The target is a Methylobacteriaceae protein of unassigned function: MIQENAASLMPTLRGRHLYADQGVRVGRVREVRVGQDGTTLLAIVARRRLLGGGEIGIPVSTLSQVGPVLTMRGTRDTIRAIPPL

The starting binder is a nanobody (VHH): AVQLQASGGGFVQPGGSLRLSCAASGFSLSVYSMGWFRQAPGKEREFVSAINVSGGRTYYADSVKGRFTISRDNSKNTVYLQMNSLRAEDTATYYCAALLAYTRDPSNEKIYLYWGQGTQVTVSS

Structure prediction before any mutation:
């Protein structure tokens, strides 16, 4: 997935629901941001409270898209283990 | 099928060097951060090193800092671990893994999605 910059991606990603493996509902995308490494584009996701809450950064390049639904790889346990930003 | 293949292990004397390789098939490493973990018999698996997507940030466990160097070559879909000044305590099976999410602390093995088969490193005189 080729990425340009955060501003150009924001309108296509903001507000979308993110799902992980087996239909696990991760949360909603709040914005797109460049990571602290200066190059990685992150979807900033408001993680569901049942999965630990907070905001987490998911590299845009690891997301897949089918219609209005964004997906990522990961089990419930993997998503819960991600440290908040 | 998605696979990570770790290789390059072997027998080496204390003070010696080895270079481990982790090659991916079925997906591109260029979009993941990558980590190395190790496990000696009877011990818990421990974090060794990680490298971010761009290669601009590297992470090391205190026990290997200054002796091990992680690097990546996206054109070969491969991550490396250069291990220098090896000690008996470095004897373990070494595993590579692909890191699912951005984090400033990649030592938590539970956030790694894909794992390779291990390669054995044995350091003895």
């Amino acid at each position: 997935m080729i990425q340009e910059n955060a501003a150009s991606l924001m309108p296509t990603l903001r507000g979308r629901h993110l799902y992980a493996d087996q239909g696990v509902r991760v949360g909603r995308v709040r914005e797109v941001r460049v990571g602290q490494d200066g190059t990685t584009l992150l979807a900033i996701v408001a993680r569901r409270r049942l999965l630990g809450g907070g905001e987490i950064g998911i590299p845009v390049s690891t997301l897949s898209q089918v219609g209005p639904v964004l997906t990522m790889r990961g089990t419930r346990d993997t998503i819960r283990a991600i440290p908040p930003l | 099928a998605v696979q990570l293949q770790a290789s390059g292990g072997g027998f080496v004397q204390p003070g010696g060097s080895l270079r481990l390789s982790c090659a991916a098939s079925g997906f591109s490493l260029s979009v993941y951060s990558m980590g190395w973990f190790r496990q000696a018999p009877g011990k818990e698996r421990e974090f060794v090193s990680a490298i971010n997507v761009s290669g601009g940030r590297t992470y090391y466990a205190d026990s290997v800092k200054g002796r091990f160097t992680i690097s990546r070559d996206n054109s070969k879909n491969t991550v490396y671990l250069q291990m220098n000044s090896l000690r008996a305590e470095d004897t373990a099976t070494y595993y590579c893994a692909a890191l699912l999410a951005y984090t400033r602390d990649p030592s938590n093995e539970k956030i790694y999605l894909y794992w390779g088969q291990g390669t054995q490193v044995t350091v003895s005189s």

The site on the target includes a polar loop spanning Gly35 to Thr40, strand residues Leu42 and Gly57 to Pro59, helical Ser61 and Thr62, and parts of the loops and helix from Met72 to Leu85. Structures and verdicts here come from computer prediction, with no measured affinity behind them. Numbering runs sequentially along each chain, and edits always refer to the binder, whose variable loops are CDR1, CDR2 and CDR3.

Problem: The starting design has no reliable predicted placement on the target, so its contacts are unknown. R57K/L100F swaps one positive side chain for another in CDR2 and puts an aromatic ring in CDR3. How does it compare?

Solution: This candidate underperforms the start in silico. Its placement is also uncertain, leaving no contacts to explain the result.

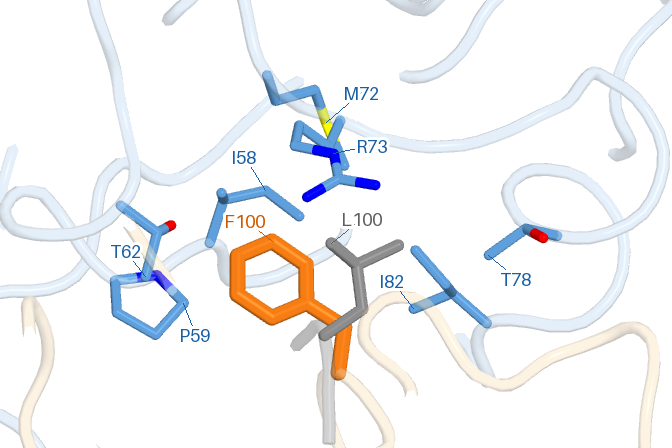
L100F is shown near target Ile58, Met72 and Ile82, with the old side chain gray, the new one orange and target residues blue. These views use one predicted model apiece and draw its polar contacts as dashes; the description keeps to bonds found in a majority of the models.

Problem: A101D/Y102F adds a negative charge to the starting CDR3 and removes a tyrosine hydroxyl. What follows?

Solution: The pair underperforms in silico. The binder still has no dependable position, and the effects of the two edits cannot be separated.

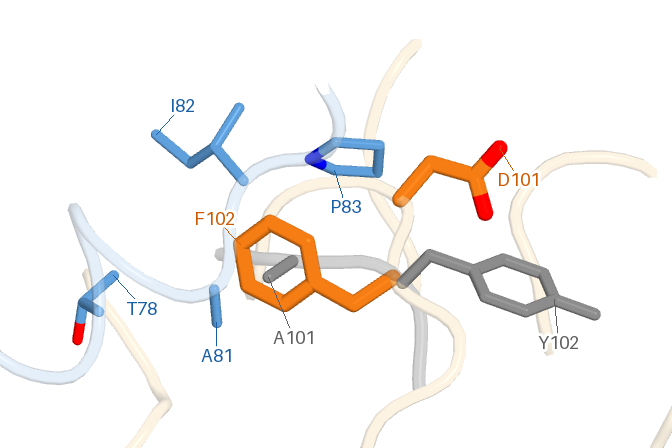
A101D/Y102F appears near target Thr78, Ala81 and Ile82, with the old binder overlaid on the new pose.

Problem: Y102R/I111N trades an aromatic and an aliphatic residue in CDR3 for a charged and a polar one. How does this fare against the start?

Solution: It underperforms in silico, again without a trustworthy complex. Losing nonpolar surface may hurt, but that is conjecture.

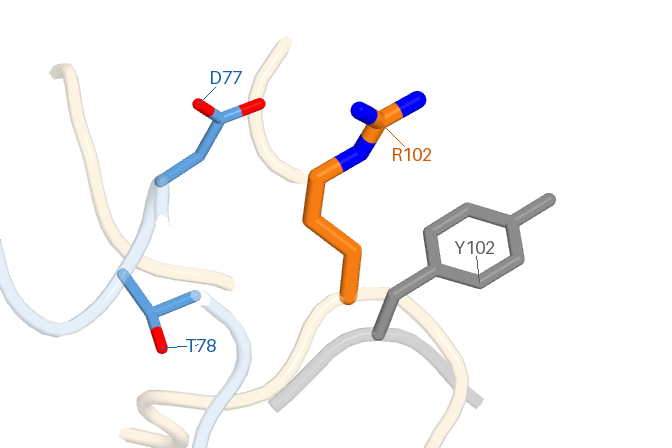
Y102R is drawn beside target Asp77 and Thr78, with the old binder overlaid on the new pose.

Problem: V53T/L100W introduces a hydroxyl in CDR2 and a bulky indole in CDR3. What is the effect?

Solution: The candidate underperforms in silico, so the start remains the best design so far. No reliable contacts emerge to say why.

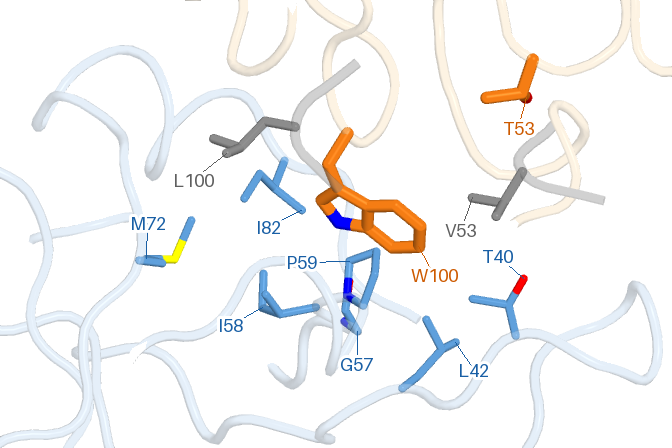
V53T/L100W is shown with target Thr40, Leu42, Met72 and Ile82.

Problem: N52R/L100V puts a long, positive side chain in CDR2 and shortens a nonpolar one in CDR3. Where does it rank?

Solution: It outperforms the start in silico, and both edits are carried forward. The binder now has a credible placement, with Val100 against target Ile82 and Arg52 grazing target Gln36 and Asp37. A compact valine may fit more easily, and arginine may complement the aspartate's charge, though neither edit is tested alone.

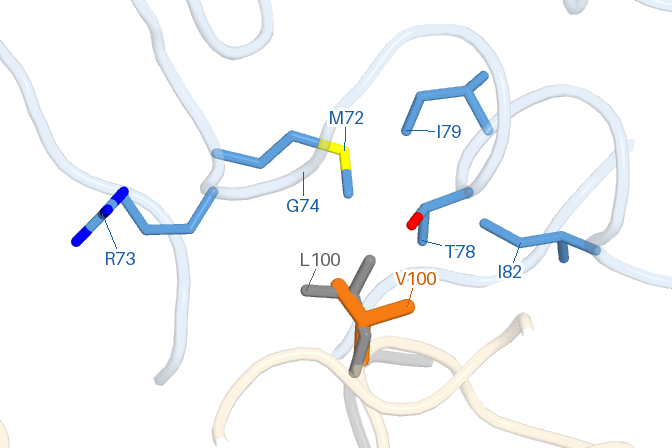
L100V is shown among target Met72, Thr78, Ile79 and Ile82.

Problem: Binder Tyr32 in CDR1 rests on target Thr62, while binder Arg52 skims target Gln36 and Asp37. What does Y32K/R52N do?

Solution: It underperforms the best design so far by a wide margin in silico, and the placement becomes uncertain. Either the lost ring or the lost arginine could be responsible.

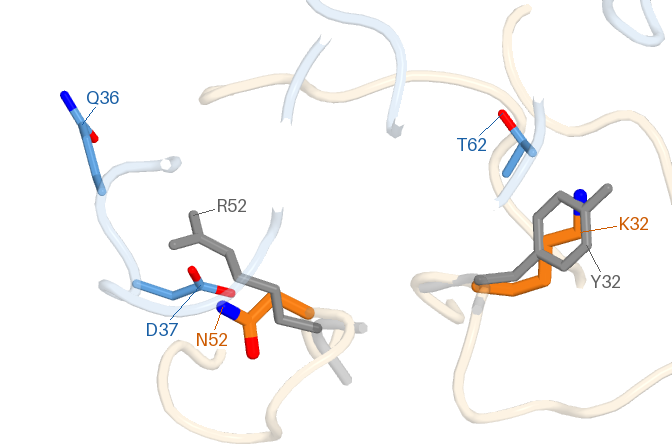
Y32K/R52N appears with target Gln36, Asp37 and Thr62.

Problem: Binder Tyr102 lies against target Gly35, Asp37, Thr40 and Leu42, hydrogen-bonds to the backbone of Gln36 and Asp37, and pairs its own backbone with Gly57. Binder Ile111 contacts target Ala81 and Ile82. How does Y102H/I111F fare?

Solution: In silico it underperforms severely, with no dependable complex. Histidine probably cannot match tyrosine's reach, and phenylalanine may crowd the target helix.

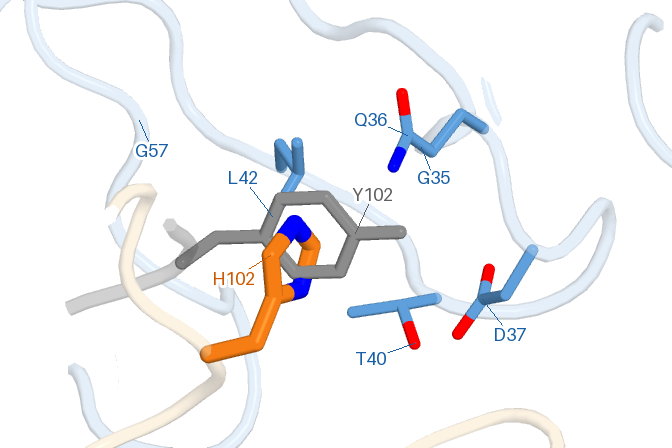
Y102H is overlaid on the earlier pose near target Gln36, Asp37, Leu42 and Gly57.

Problem: In CDR2, Val53 touches target Thr40, and Ser54 hydrogen-bonds to target Asp37, Thr39 and Thr40. What comes of V53D/S54G?

Solution: This candidate underperforms in silico. Asp53 only brushes target Ser61, Gly54 makes no lasting contact, and binder Tyr102 trades packing at target Thr40 for Gly57. Losing serine's hydrogen bonds is a plausible cause, as is placing a negative charge near target Asp37.

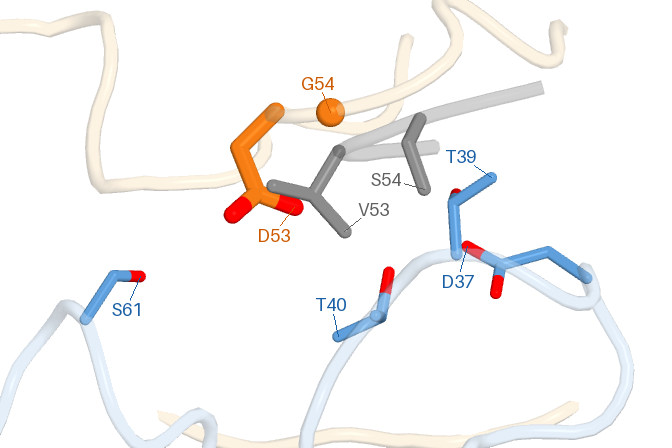
V53D/S54G is shown with target Asp37, Thr39, Thr40 and Ser61.

Problem: In CDR3, Thr103 just reaches target Pro83, and Tyr114 hydrogen-bonds to target Arg73. How does T103Y/Y114P compare?

Solution: It underperforms in silico. Tyr103 settles against target Pro83, but Pro114 scarcely meets target Arg73, and hydrogen bonds from binder Ser54 to target Asp37 and from binder Lys110 to target Thr78 disappear. These losses may outweigh the gains, which include binder Val2 and Tyr32 meeting Arg73.

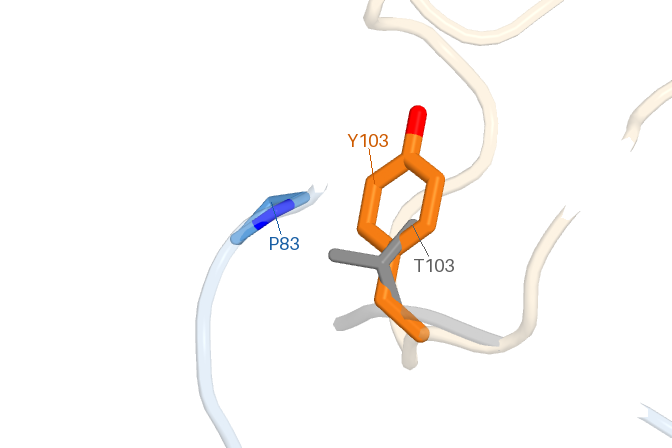
T103Y is drawn beside target Pro83.

Problem: V53S replaces the CDR2 valine that rests on target Thr40 with a small polar residue. What happens?

Solution: The single edit outperforms the best design so far in silico and is kept. Ser53 has no stable target contact, but binder Arg52 gains a salt bridge with target Asp37, the backbone of binder Val31 hydrogen-bonds to target Ser61, and binder Tyr102 packs against target Gly57. The smaller side chain seems to let the surrounding loops settle.

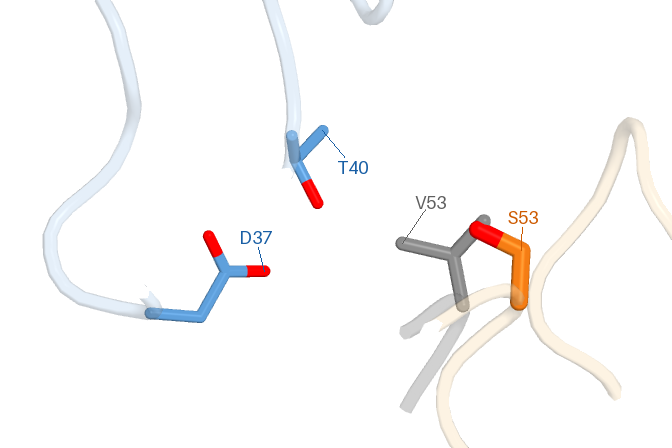
V53S appears near target Asp37 and Thr40.

Problem: Binder Tyr32 contacts target Thr62, and binder Tyr114 both lies along target Arg73 and hydrogen-bonds to it. What does removing both rings through Y32T/Y114L do?

Solution: The candidate underperforms heavily in silico and can no longer be placed reliably. At least one tyrosine appears to help seat the binder, but this pair cannot show which.

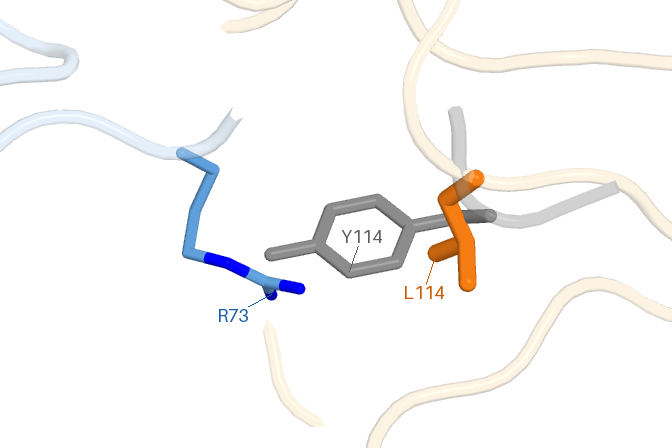
Y114L is overlaid on the earlier pose beside target Arg73.

Problem: Binder Ser54 now hydrogen-bonds to target Thr40, and binder Tyr114 engages target Arg73. How does enlarging both with S54Y/Y114W turn out?

Solution: The result is roughly a tie in silico, and the edits are not kept. Tyr54 leans on target Thr39, Trp114 lies against target Arg73, and binder Arg104 gains a hydrogen bond to target Gln36. These contacts may offset the two lost hydrogen bonds.

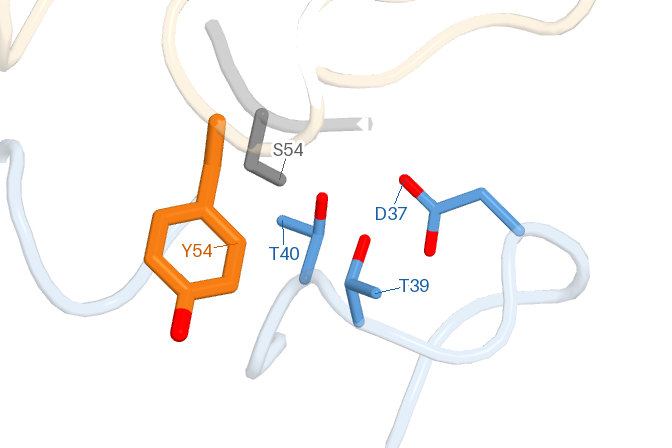
S54Y is shown with target Asp37, Thr39 and Thr40.

Problem: Arg104 in CDR3 makes only glancing contact with target Gln36. What is the effect of R104G?

Solution: It underperforms sharply in silico, leaving the placement in doubt. So faint a contact does not explain this. Glycine may make CDR3 too flexible, or the positive charge may matter at a distance.

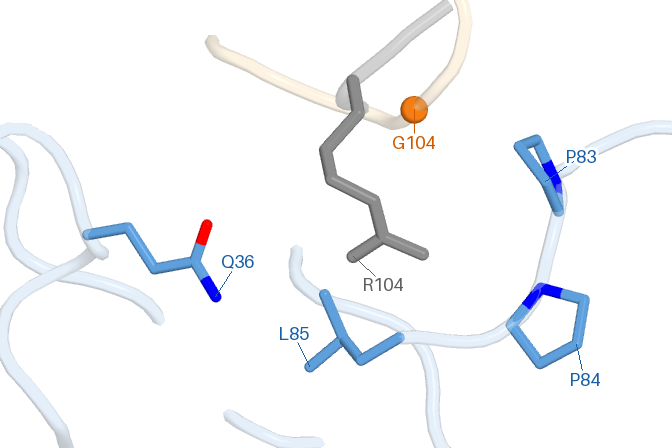
R104G is overlaid on the earlier pose near target Gln36, Pro83 and Leu85.

Problem: Leu113 in CDR3 covers target Arg73 and Gly74, next to binder Tyr114 and its hydrogen bond to Arg73. Where does L113H/Y114L rank?

Solution: It runs about level with the best design so far in silico and is set aside. Both new residues preserve the packing, and His113 hydrogen-bonds to target Asp21. Binder Tyr32 now hydrogen-bonds to target Arg73, while binder Arg52 loses its salt bridge. Tolerance of Y114L here points to Y32T in the earlier drop, unless His113 is compensating.

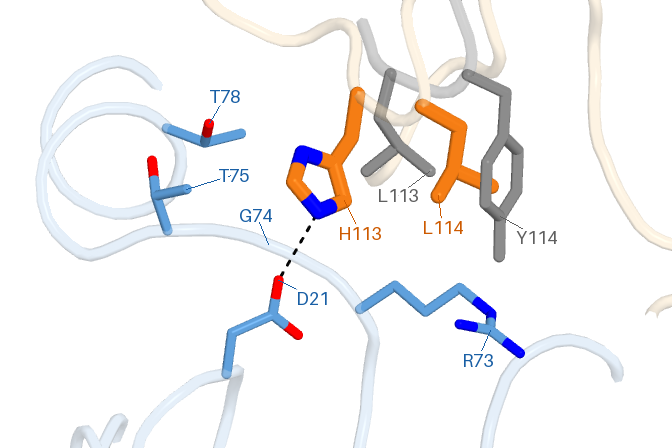
L113H/Y114L appears with target Asp21, Arg73 and Gly74.

Problem: In CDR3, Thr103 grazes target Pro83 and Asn108 grazes target Ala81. What does T103V/N108S bring?

Solution: This candidate outperforms in silico and becomes the best design so far. Val103 packs against target Pro83, Ser108 has no persistent contact, and binder Leu113 reaches target Thr78, although binder Tyr102 gives up its packing at target Gly57. Replacing a hydroxyl with a methyl plausibly suits proline's nonpolar ring, but N108S may contribute too.

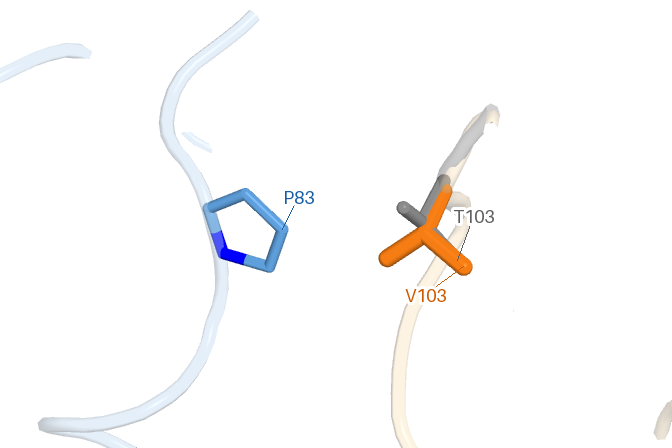
T103V is drawn beside target Pro83.

Problem: Binder Ala101 sits on target Ile82, while binder Tyr102 spans the target's polar loop, Leu42 and Pro59. How does A101T/Y102N fare?

Solution: It underperforms greatly in silico, with no credible placement. Asparagine is probably too short to reproduce tyrosine's network, and a branched threonine may also fit poorly against the helix.

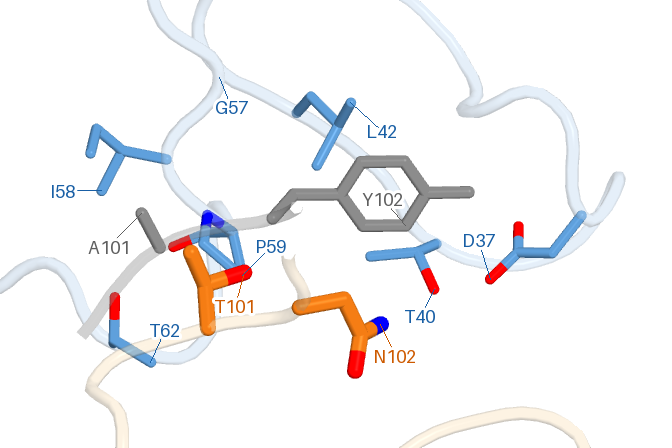
A101T/Y102N is overlaid on the earlier pose near target Asp37, Thr40, Leu42 and Pro59.

Problem: Ile111 in CDR3 rests on target Ala81 and Ile82. What follows from I111R?

Solution: In silico this one edit underperforms by a large margin, and the complex becomes uncertain. A long, charged side chain is likely a poor partner for this small nonpolar patch.

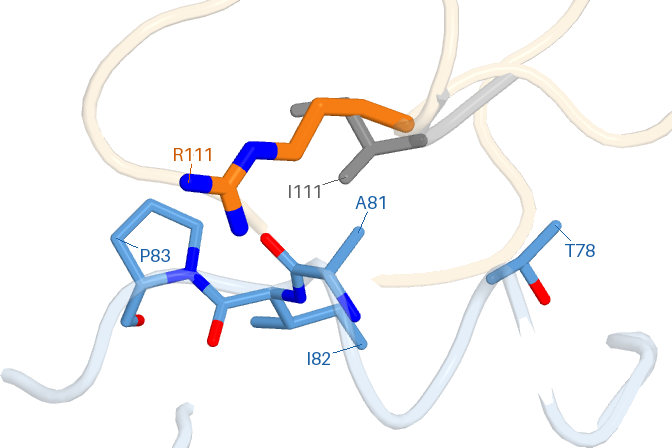
I111R is overlaid on the earlier pose near target Thr78, Ala81 and Ile82.

Problem: In CDR1, Val31 contacts target Ser61 and Thr62, and Tyr32 also meets Thr62. How does V31L/Y32N compare?

Solution: The pair underperforms severely in silico. Leu31 retains only target Ser61, and Asn32 hardly reaches target Thr62. Binder Val100 and Ile111 both lose their packing against target Ile82, suggesting that CDR1 helps position CDR3.

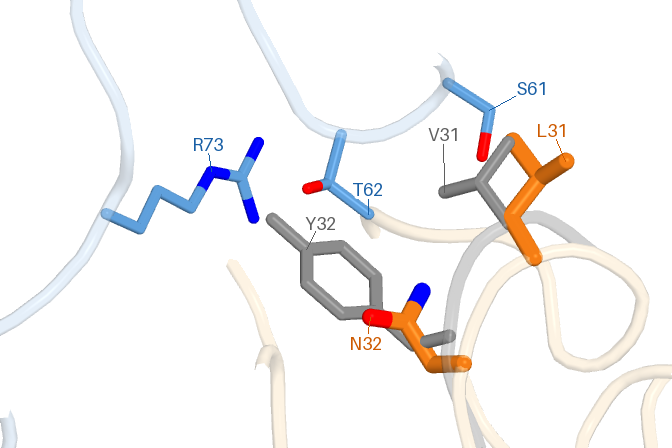
V31L/Y32N is shown with target Ser61, Thr62 and Arg73.

Problem: Binder Val100 touches target Ile82, and binder Leu113 covers target Arg73, Gly74 and Thr78. What does V100I/L113G do?

Solution: It underperforms in silico. Ile100 reaches target Met72 and Thr78 as well as Ile82, but Gly113 holds no contact, and binder Tyr102 loses target Pro59. Removing leucine may cost more than isoleucine adds, or the extra bulk may itself shift the loop.

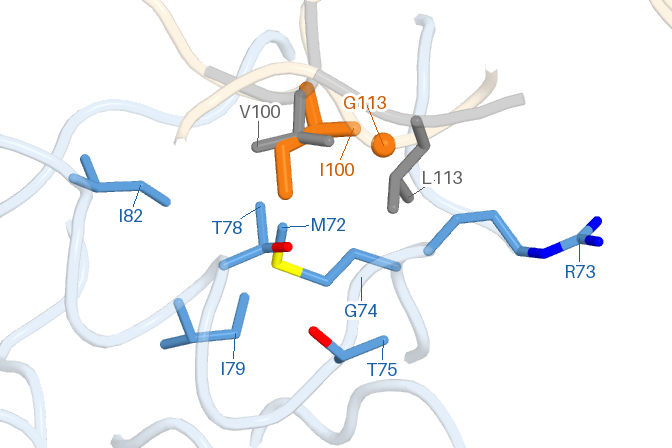
V100I/L113G appears among target Met72, Arg73, Gly74, Thr78 and Ile82.

The overall best design carries N52R/V53S/L100V/T103V/N108S, has a confidently predicted interface and far outperforms the start in silico: AVQLQASGGGFVQPGGSLRLSCAASGFSLSVYSMGWFRQAPGKEREFVSAIRSSGGRTYYADSVKGRFTISRDNSKNTVYLQMNSLRAEDTATYYCAALVAYVRDPSSEKIYLYWGQGTQVTVSS

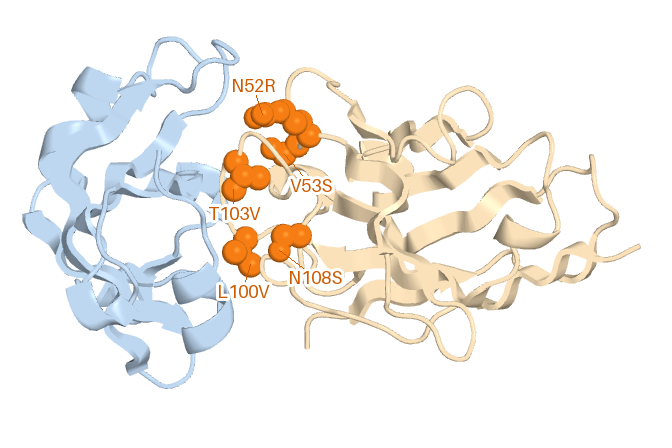
The final complex shows the target in pale blue, the binder in pale orange and side chains that differ from the start as orange spheres.

The predictions favor a binder whose CDR3 carries most of the interface. Tyrosine at 102 is central, combining ring packing with hydrogen bonds to the target backbone. Around it they favor modest nonpolar side chains: binder Val100, Ala101 and Ile111 against target Ile82, binder Val103 against target Pro83, and binder Leu113 over target Arg73, Gly74 and Thr78. Position 114 appears to need enough side chain to lie against target Arg73, with tyrosine retained and tryptophan or leucine tolerated in paired edits.

In CDR1, the predictions favor Val31 and Tyr32 on the target helix bearing Ser61 and Thr62. In CDR2, they favor serine over valine at 53, alongside Arg52 near target Asp37 and a Ser54 that hydrogen-bonds to target Thr39 and Thr40.

The clearest things to avoid, each shown by a single edit, are arginine at binder position 111 and glycine at 104. Paired edits also argue, less directly, against replacing Tyr32 or Tyr102, and against aromatics at 100, aspartate at 53, glycine at 54 or 113, and proline at 114.